The target is a DUF4262 domain-containing protein from Tritonibacter litoralis.

Target sequence: MLTMLDVQPEELDEAEKTFVTNIREYGWAATHVAEEADLLGFSYTTGFWHHFGQPELILFSLPPESAHQIFWIFAEAYEAKQTFPEDQPFEGVLDQWDVILKTVSKGHYPCYVNWSRWFYNGEDFPQQQLFFPAATGDFPWEPNAPEDFVNLQPNLSKPLAK

Starting minibinder sequence: MDLEFYELFRHVPDDFSVQLNAFFAPSEDDEEELVISANAYAPGNRLIDKRELYFSPEELGGRTPIEVLAEELERFVAEVEEILR

Computed backbone of the complex, before any changes:
């Protein structure tokens, strides 16, 4: 698959050159989109698919520092050839809490993962959303999850309504 | 080199939008600078304006990338809104 790693540097601007350099040197890059007005903050990877053959990650409503630590946990695991289950809780990412991964429906890609769409020349790459539970231990879809917590993590595994 | 980009995105009237990215990159003197890349788009994601700003550690004065993004976003949005007049 052709990626922006195959493009000549003189065809790239400074942001694009730096982004590609990060992926070339580390295998991946992270993008932290800050919250704005009514838009949630979120973070995602670009390069996990190309470098590890593993889905890219997206997560919502955590500080960039926390998201970065989480992404490195996955990167180190993937470098060690570990994998993680989908749609099942697992430990080892958060201290004292499980997380769940769900596949992102591609209809959501244009709203969220533009650096990945740029890098891969389209949307032919897998993406997973990482979900974390509330302090109660409830995930957003569970009946006892607080409403203000549910609103922090949109469920991108559900296709866009038409 | 760090692995991180910081981004702000804003919708502007008449289906225009702006996207700013902040990242650290080495200067000509091999000191890390904060670079702000700012793009403005017309409807249909057509690029109509593009800028790059560079901040030395002294110019940053301890501001974080997100703080600088927020300041530059407001300035850039105001300029795009003038184009719409």
């Amino acid at each position: 698959m052709l990626t922006m790693l195959d493009v000549q540097p003189e065809e790239l601007d400074e942001a694009e050159k730096t982004f590609v350099t990060n992926i070339r040197e580390y295998g991946w890059a992270a993008t932290h989109v800050a919250e704005e007005a009514d838009l949630l903050g979120f973070s995602y990877t670009t390069g996990f698919w190309h470098h590890f053959g593993q889905p890219e990650l997206i997560l919502f409503s955590l500080p960039p520092e926390s998201a970065h630590q989480i992404f490195w946990i996955f990167a180190e695991a993937y470098e060690a050839k570990q994998t993680f289950p989908e749609d099942q809780p697992f430990e080892g990412v958060l201290d004292q809490w499980d997380v769940i991964l769900k596949t992102v429906s591609k209809g959501h890609y244009p709203c969220y993962v533009n650096w990945s769409r740029w890098f891969y020349n389209g949307e032919d790459f897998p993406q997973q959303q990482l979900f974390f539970p509330a302090a109660t231990g409830d995930f957003p879809w569970e009946p006892n999850a607080p409403e203000d917590f549910v609103n922090l993590q949109p469920n991108l595994s559900k296709p866009l309504a038409k | 080199m760090d692995l991180e980009f910081y981004e702000l995105f804003r919708h502007v009237p008449d289906d225009f939008s702006v996207q700013l990215n902040a990242f650290f990159a080495p200067s000509e003197d091999d000191e890390e600078e904060l670079v702000i890349s700012a793009n403005a788009y017309a409807p249909g994601n057509r690029l109509i304006d593009k800028r790059e700003l560079y901040f030395s550690p002294e110019e940053l004065g301890g501001r974080t990338p997100i703080e600088v993004l927020a300041e530059e976003l407001e300035r850039f949005v105001a300029e795009v809104e003038e184009i719409l007049r």

Every structure and effect reported here rests on a computed prediction of the interface, not on measurement.

Q: Is there any binding benefit from mutating the binder's Phe5 to Met, Phe9 to Arg and Asn21 to Asp?

A: Yes, a predicted benefit, and this candidate becomes the reference, the design that later mutations build on and are compared with. Phe9 hardly reaches the target, whereas Arg9 lies against target Val33 and hydrogen-bonds to the backbone of Cys111 and Tyr112. Met5 keeps contact with target Phe19 and Trp115, trading Ala15 and Thr18 for Thr31, and Asp21 preserves a hydrogen bond to Trp115. Arginine's long reach plausibly helps, but no mutation is tested alone.

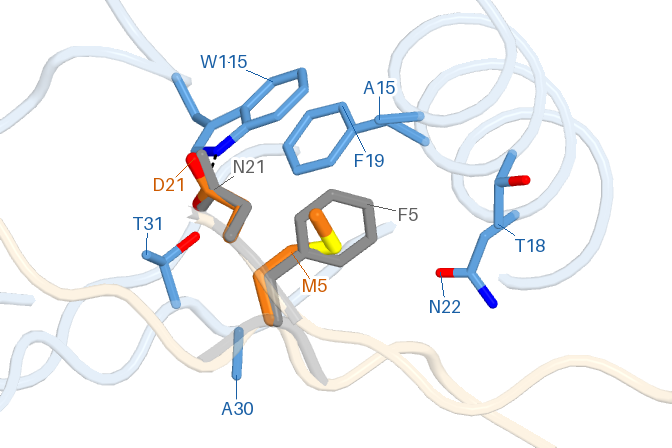
Phe5 to Met and Asn21 to Asp, with old side chains gray, new ones orange and target residues, including Phe19, Thr31 and Trp115, blue. Only one of the repeated predictions is pictured each time, with dashes for its possible hydrogen bonds; only those that persist from model to model count as bonds in the text.

Q: If Met5 to Tyr, Leu8 to His and Phe23 to Ser are made, would you call the result a stronger or weaker binder?

A: Weaker, by prediction, so the reference stands. Tyr5 and His8 add hydrogen bonds, including to target Asn22 and Glu36 respectively. However, Tyr5 loses methionine's contact with target Trp115, and Ser23 gives up the ring that covers target Ala15 and Thr18. The polar gains may not repay the lost packing.

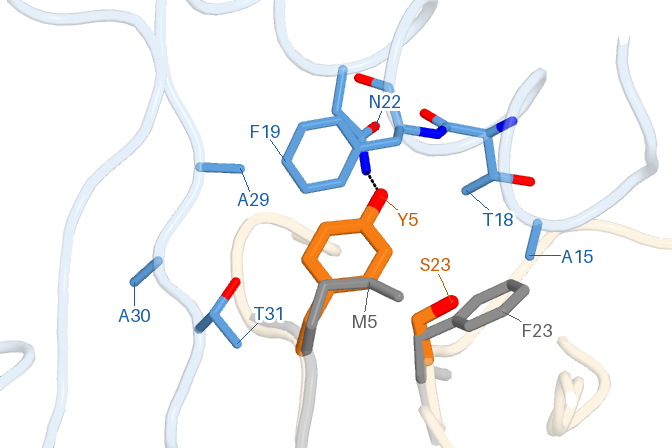
Met5 to Tyr and Phe23 to Ser, near target Ala15, Thr18, Phe19 and Asn22.

Q: Pick the word for binding with Glu4 to Asp, Glu7 to Arg and Asp21 to Glu: stronger or weaker?

A: Weaker, by a large predicted margin, and the candidate is dropped. Asp4 and Glu21 keep their predecessors' partners. Arg7 retains the backbone pairing with target His32 and Ala34 but loses glutamate's contacts with Thr31, Val33 and Trp115. Arginine cannot accept a hydrogen bond from tryptophan as glutamate does, which may be part of the cost.

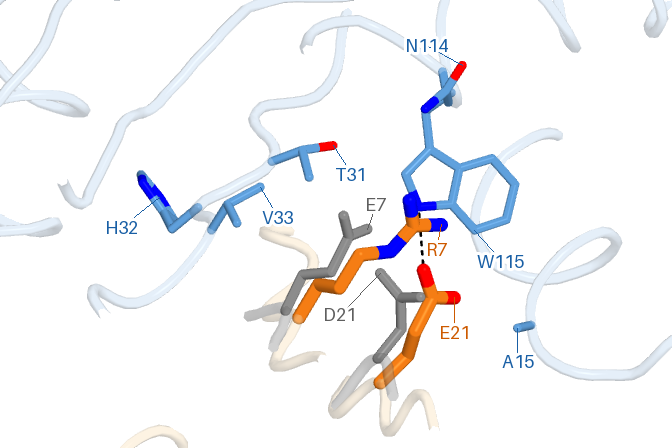
Glu7 to Arg and Asp21 to Glu, with target Thr31, Val33 and Trp115.

Q: Does binding benefit from Met1 to Val, Asp2 to Ser and Leu3 to Asn?

A: No benefit and no harm are predicted, so the reference stays. Ser2 lacks aspartate's hydrogen bonds to target His68 and Trp72. Asn3 leaves target Thr18 and Phe19 but bonds to His68 and the Trp28 backbone, so losses and gains in this binder loop may cancel.

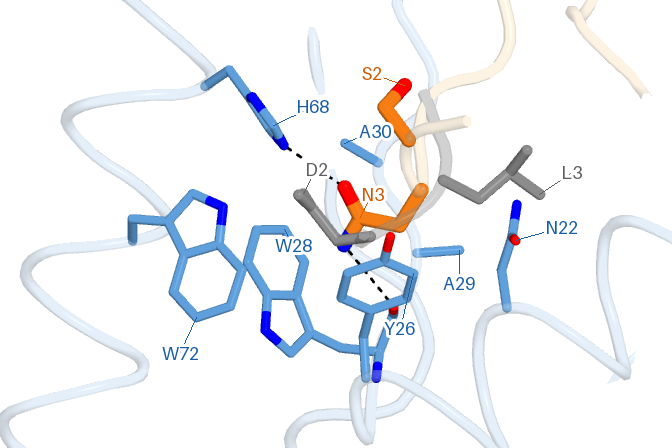
Leu3 to Asn and Asp2 to Ser, among target Asn22, Trp28, His68 and Trp72.

Q: Would Leu3 to Lys, Tyr6 to Phe and Glu7 to Ala make a stronger or weaker binder?

A: A much weaker one in the model, and none of these mutations is kept. Lys3 loses leucine's packing against target Thr18, Phe19, Asn22 and Ala29, a partly nonpolar patch that may suit a charge poorly. Ala7 cannot hydrogen-bond to target Trp115. Phe6 meets target His32 and Pro64 just as tyrosine does, making it the least likely cause.

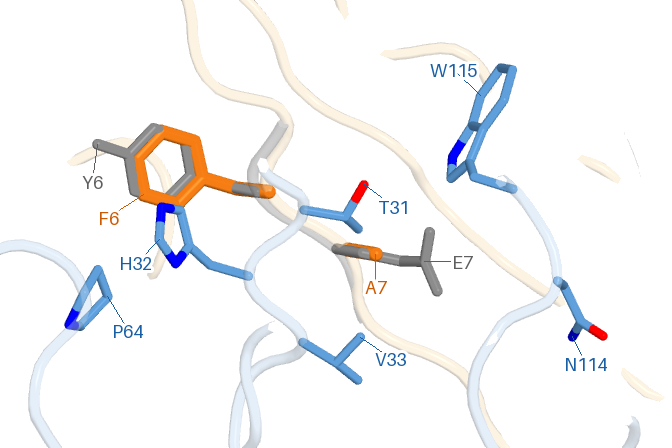
Glu7 to Ala and Tyr6 to Phe, beside target His32, Val33, Pro64 and Trp115.

Q: Which word fits binding after Glu4 to Pro, Glu7 to Arg and Arg10 to Tyr: stronger or weaker?

A: Far weaker, as predicted, leaving the reference in place. The binder cannot be positioned reliably, so its new contacts are unknown. The mutations remove side chains that bond to target His32, Trp115 and Glu36, and proline may also distort the binder strand that pairs with the target.

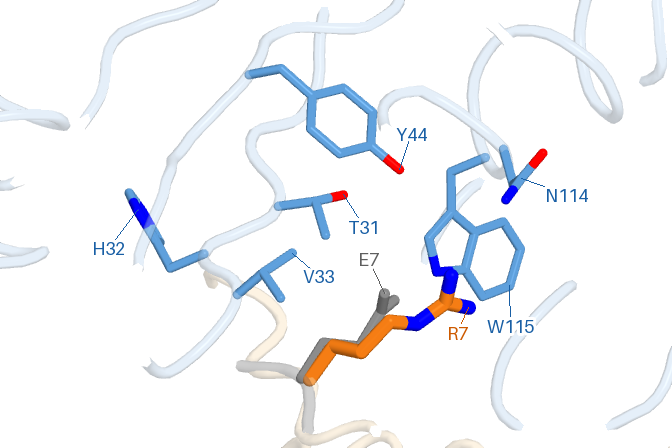
Glu7 to Arg, shown with target Thr31, Val33, Tyr44 and Trp115.

Q: Is anything gained in binding from Asp2 to Gly, Glu7 to Leu and Glu52 to Lys?

A: Nothing. The set is a large predicted liability and is discarded. Gly2 loses the hydrogen bonds to target His68 and Trp72, while Lys52 gains a salt bridge to target Glu14. Leu7 still rests against target Thr31 and Val33 but cannot bond to Trp115, suggesting that packing alone is not enough at position 7.

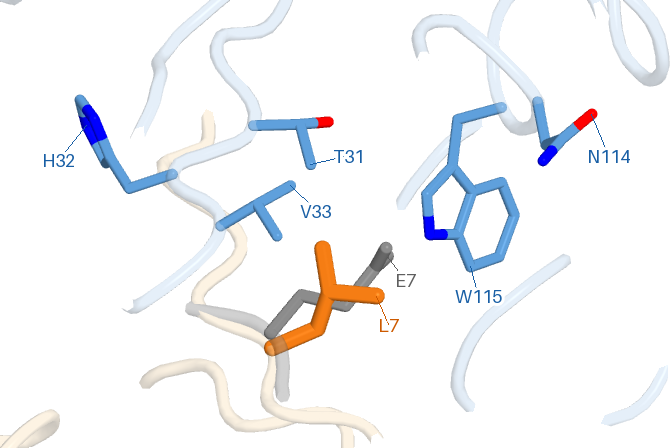
Glu7 to Leu, next to target Thr31, Val33 and Trp115.

Q: With Leu3 to Asn, Glu4 to Asp and Arg10 to Lys, would you call the binder stronger or weaker?

A: Much weaker, according to the prediction, so the reference holds. Lys10 keeps the positive charge but not arginine's salt bridge to target Glu36. Asn3 again trades target Thr18 and Phe19 for the Trp28 backbone, this time without bonding to His68, which Asp4 now engages along with His32. Since Asn3 appears in an earlier neutral candidate, suspicion falls more on Asp4, Lys10 or the combination.

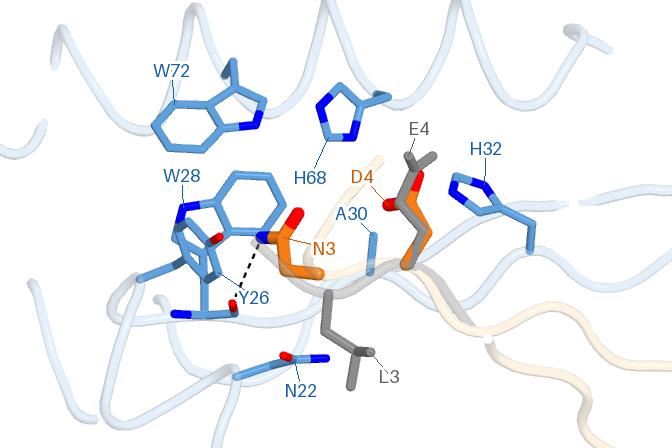
Leu3 to Asn and Glu4 to Asp, near target Trp28, His32 and His68.

Q: Stronger or weaker: which describes binding with Glu7 to Gln and Ala70 to Tyr?

A: Stronger, in the model, and this candidate is the new reference. Gln7 keeps the backbone pairing and the contact with target Val33, and hydrogen-bonds to Asn114 instead of Trp115. From the binder's helix, Tyr70 reaches the backbone of target Glu35, where alanine makes no lasting contact. Either the similarly sized polar amide or the far-reaching hydroxyl could account for the gain.

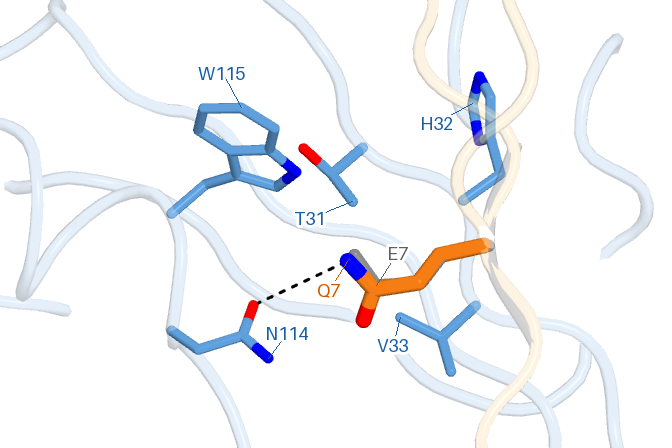
Glu7 to Gln, with target Val33, Asn114 and Trp115.

Q: Any binding benefit from Leu3 to Tyr, Arg10 to His and Ser37 to Pro?

A: No predicted benefit or harm, and the reference is unchanged. Tyr3 covers the same target residues as leucine: Thr18, Phe19, Asn22 and Ala29. His10 replaces the salt bridge to target Glu36 with a hydrogen bond, and Pro37, like serine, only grazes target Ala15. Keeping the same partners seems to suffice.

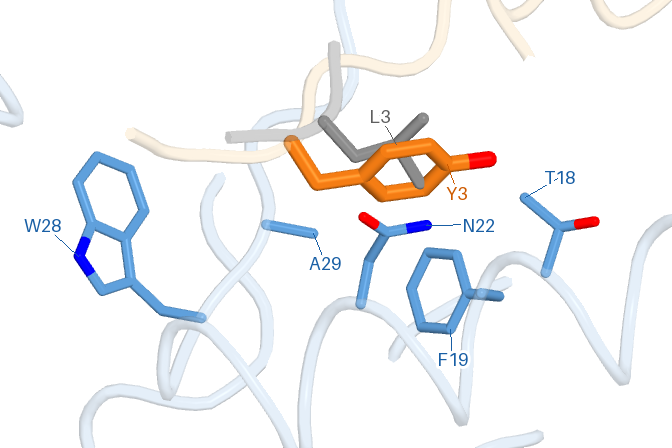
Leu3 to Tyr, beside target Thr18, Phe19, Asn22 and Ala29.

Q: If Met1 to Val and Leu3 to Asn are made, is the result a stronger or weaker binder?

A: Neither; predicted binding is comparable, so the pair is not adopted. Val1 leans on target Tyr26 in place of a backbone hydrogen bond. Asn3 bonds to target His68 and the Trp28 backbone, while binder Asp2 lets go of target His68 and Trp72. This again looks like an even exchange.

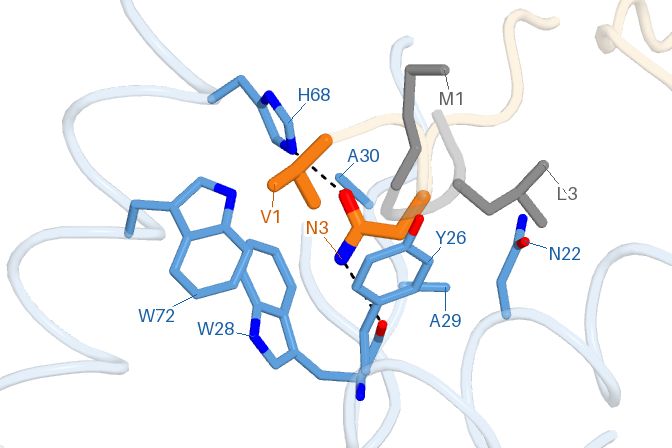
Leu3 to Asn and Met1 to Val, with target Tyr26, Trp28 and His68.

Q: Choose a word for binding with Glu52 to Asp and Tyr70 to Leu: stronger or weaker?

A: Weaker, with a large computed drop, so both mutations are rejected. Glu52 lies against target Glu14, whereas the shorter Asp52 loses that packing and puts its negative charge near Glu14's own. Leu70 has no hydroxyl to offer the backbone of target Glu35. Repulsion and the missing bond may both contribute.

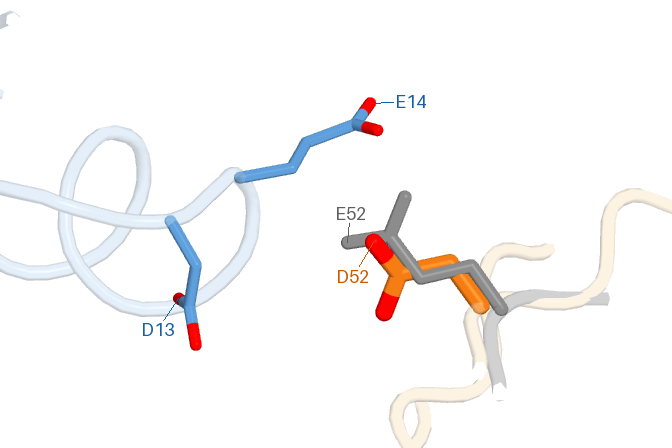
Glu52 to Asp, near target Asp13 and Glu14.

Q: Do Asp2 to Arg, Glu4 to Tyr and Arg9 to Phe bring any binding benefit?

A: None. Together they are a predicted liability, and the reference remains. Arg2 loses the hydrogen bonds to target His68 and Trp72, Tyr4 the one to target His32, and Phe9 those to the target backbone at Cys111 and Tyr112. This fits a useful role for Arg9, though it does not isolate one.

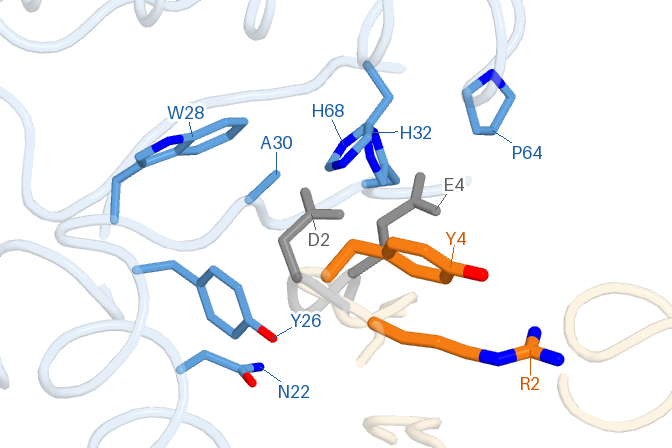
Glu4 to Tyr and Asp2 to Arg, among target Asn22, Ala30, His32 and His68.

Q: Would you expect a stronger or weaker binder from Leu3 to Asn, Arg46 to Glu and Leu60 to Val?

A: Stronger, the prediction says, and all three enter the reference. Asn3 makes its familiar bonds to target Trp28 and His68 as binder Asp2 releases its own, and binder Ile66 now meets target Ala34. Positions 46 and 60 have no stable contact with the target before or after. Because Asn3 also appears in candidates that gain nothing, the contacts do not explain this improvement.

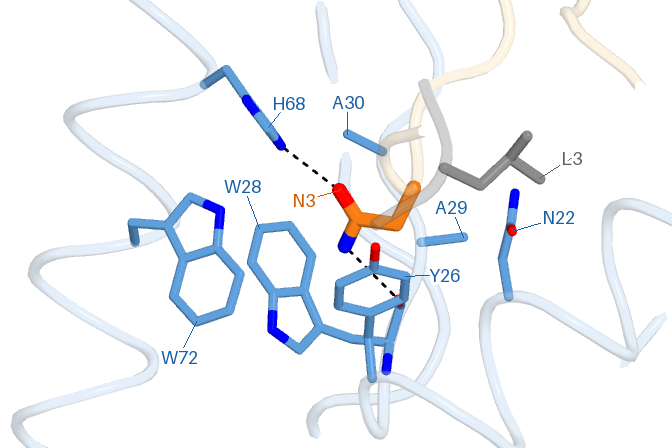
Leu3 to Asn, shown with target Asn22, Tyr26, Trp28 and His68.

Q: Which word suits binding with Glu4 to Ala, Phe24 to Tyr and Glu33 to Gln: stronger or weaker?

A: Neither; it is modelled as about equal, and the reference stays. Ala4 gives up the hydrogen bond to target His32 and most contact with His68, while binder Met1 settles against target Pro64, Glu65 and His68, perhaps compensating. Position 24 only brushes target Thr18, and binder position 33 has no lasting partner either way.

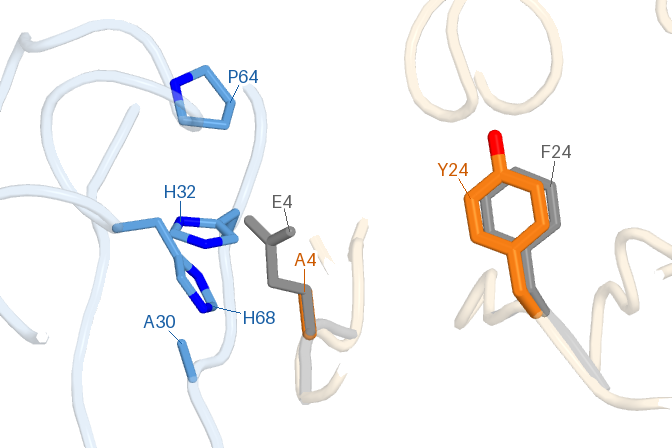
Glu4 to Ala and Phe24 to Tyr, with target His32, Pro64 and His68.

Q: Is there a binding benefit in Asp2 to Ser and Asp14 to Asn?

A: Neither benefit nor harm is computed, so they are not carried forward. In this reference Asp2 only skims the target, leaving little to lose, and Ser2 adds a backbone hydrogen bond to target Asn22. Binder position 14 lies in a loop that engages the target with neither side chain.

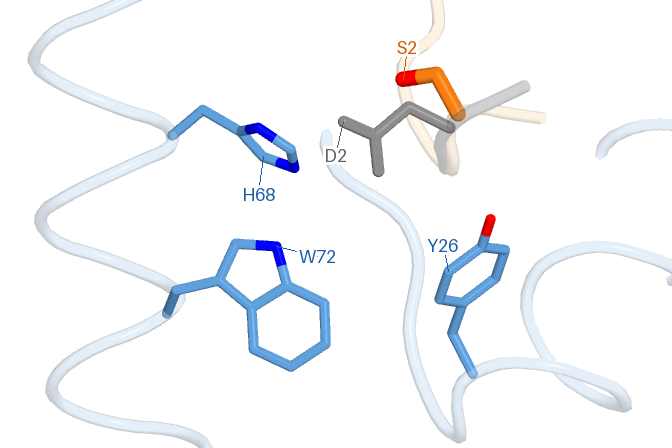
Asp2 to Ser, near target Tyr26, His68 and Trp72.

Q: If Tyr6 goes to Trp, Asp21 to Asn and Glu52 to Phe, is the binder stronger or weaker?

A: Neither; it is predicted to be comparable, and the reference is retained. Trp6 still sits against target His32 and Pro64, and Asn21 still hydrogen-bonds to target Trp115, so both seem to do the same jobs as before. Phe52 spreads over target Asp13 as well as Glu14, and binder Tyr54 gains a bond to Glu14, with no evident net reward.

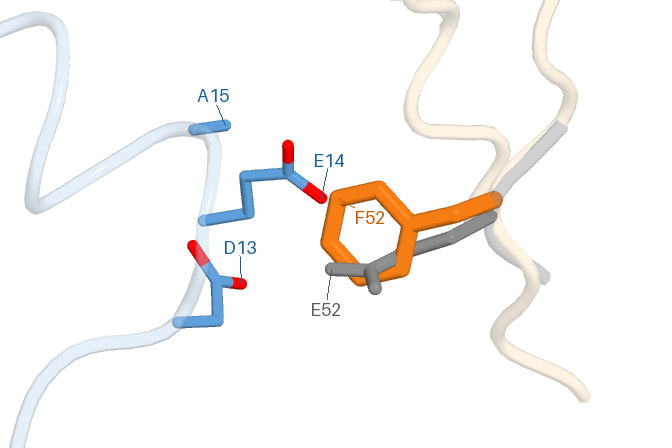
Glu52 to Phe, beside target Asp13, Glu14 and Ala15.

Q: Pick the word for binding with Phe23 to Ser, Phe24 to Tyr and Ser37 to Asn: stronger or weaker?

A: Neither; about equal in the model, so the reference stands. Ser23 loses the ring's contacts with target Glu14, Ala15 and Thr18, and Tyr24 stays off the interface. Asn37 reaches target Ala15 and bonds to its backbone, and binder Met5 also touches Ala15, which may offset the loss.

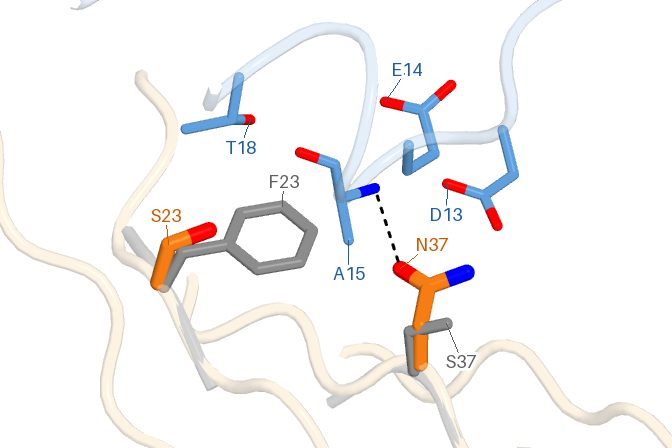
Phe23 to Ser and Ser37 to Asn, with target Glu14, Ala15 and Thr18.

Q: Which design comes out best overall?

A: The one carrying Leu3 to Asn, Phe5 to Met, Glu7 to Gln, Phe9 to Arg, Asn21 to Asp, Arg46 to Glu, Leu60 to Val and Ala70 to Tyr. Its predicted binding is far better than the starting design's, and its interface is modelled with confidence.

Final sequence: MDNEMYQLRRHVPDDFSVQLDAFFAPSEDDEEELVISANAYAPGNELIDKRELYFSPEEVGGRTPIEVLYEELERFVAEVEEILR

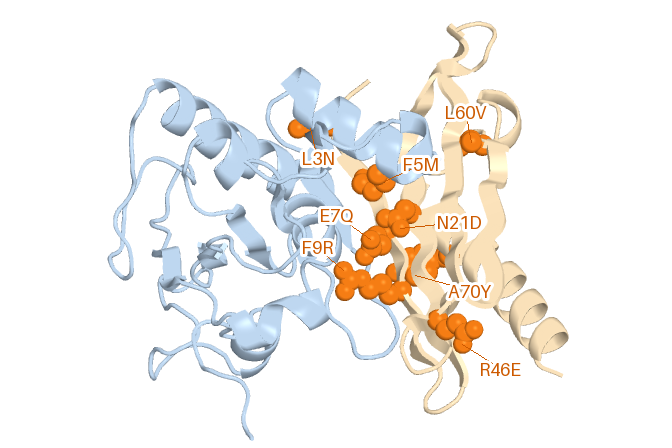
The whole final complex, with the target pale blue, the binder pale orange and side chains that differ from the start as orange spheres.

Q: What does this target want from a binder?

A: The predictions favor an extended segment whose backbone, at binder positions 3, 5 and 7, pairs with the target strand at Ala30, His32 and Ala34. Side-chain preferences are inferences, since mutations always come in groups. The better candidates have a flexible, nonpolar Met5 against target Phe19 and Trp115, and Gln or Glu at position 7 beside target Val33, although Gln7's bond to target Asn114 is absent from the final model. They also have Arg9 reaching the target backbone at Cys111 and Tyr112, Arg10 engaging target Glu36, and Tyr70 bonding to the backbone of target Glu35.

Elsewhere there is latitude. Asp or Asn at position 21 can accept target Trp115's hydrogen bond, His can stand in at 10, Tyr or Trp serves at 6, and Leu, Tyr or Asn fits at 3. The combinations to avoid, by prediction, include those with Arg, Ala or Leu at 7, Asp or Pro at 4, Lys at 3 or 10, Tyr at 5, Phe at 9, or Asp at 52 together with the loss of Tyr70.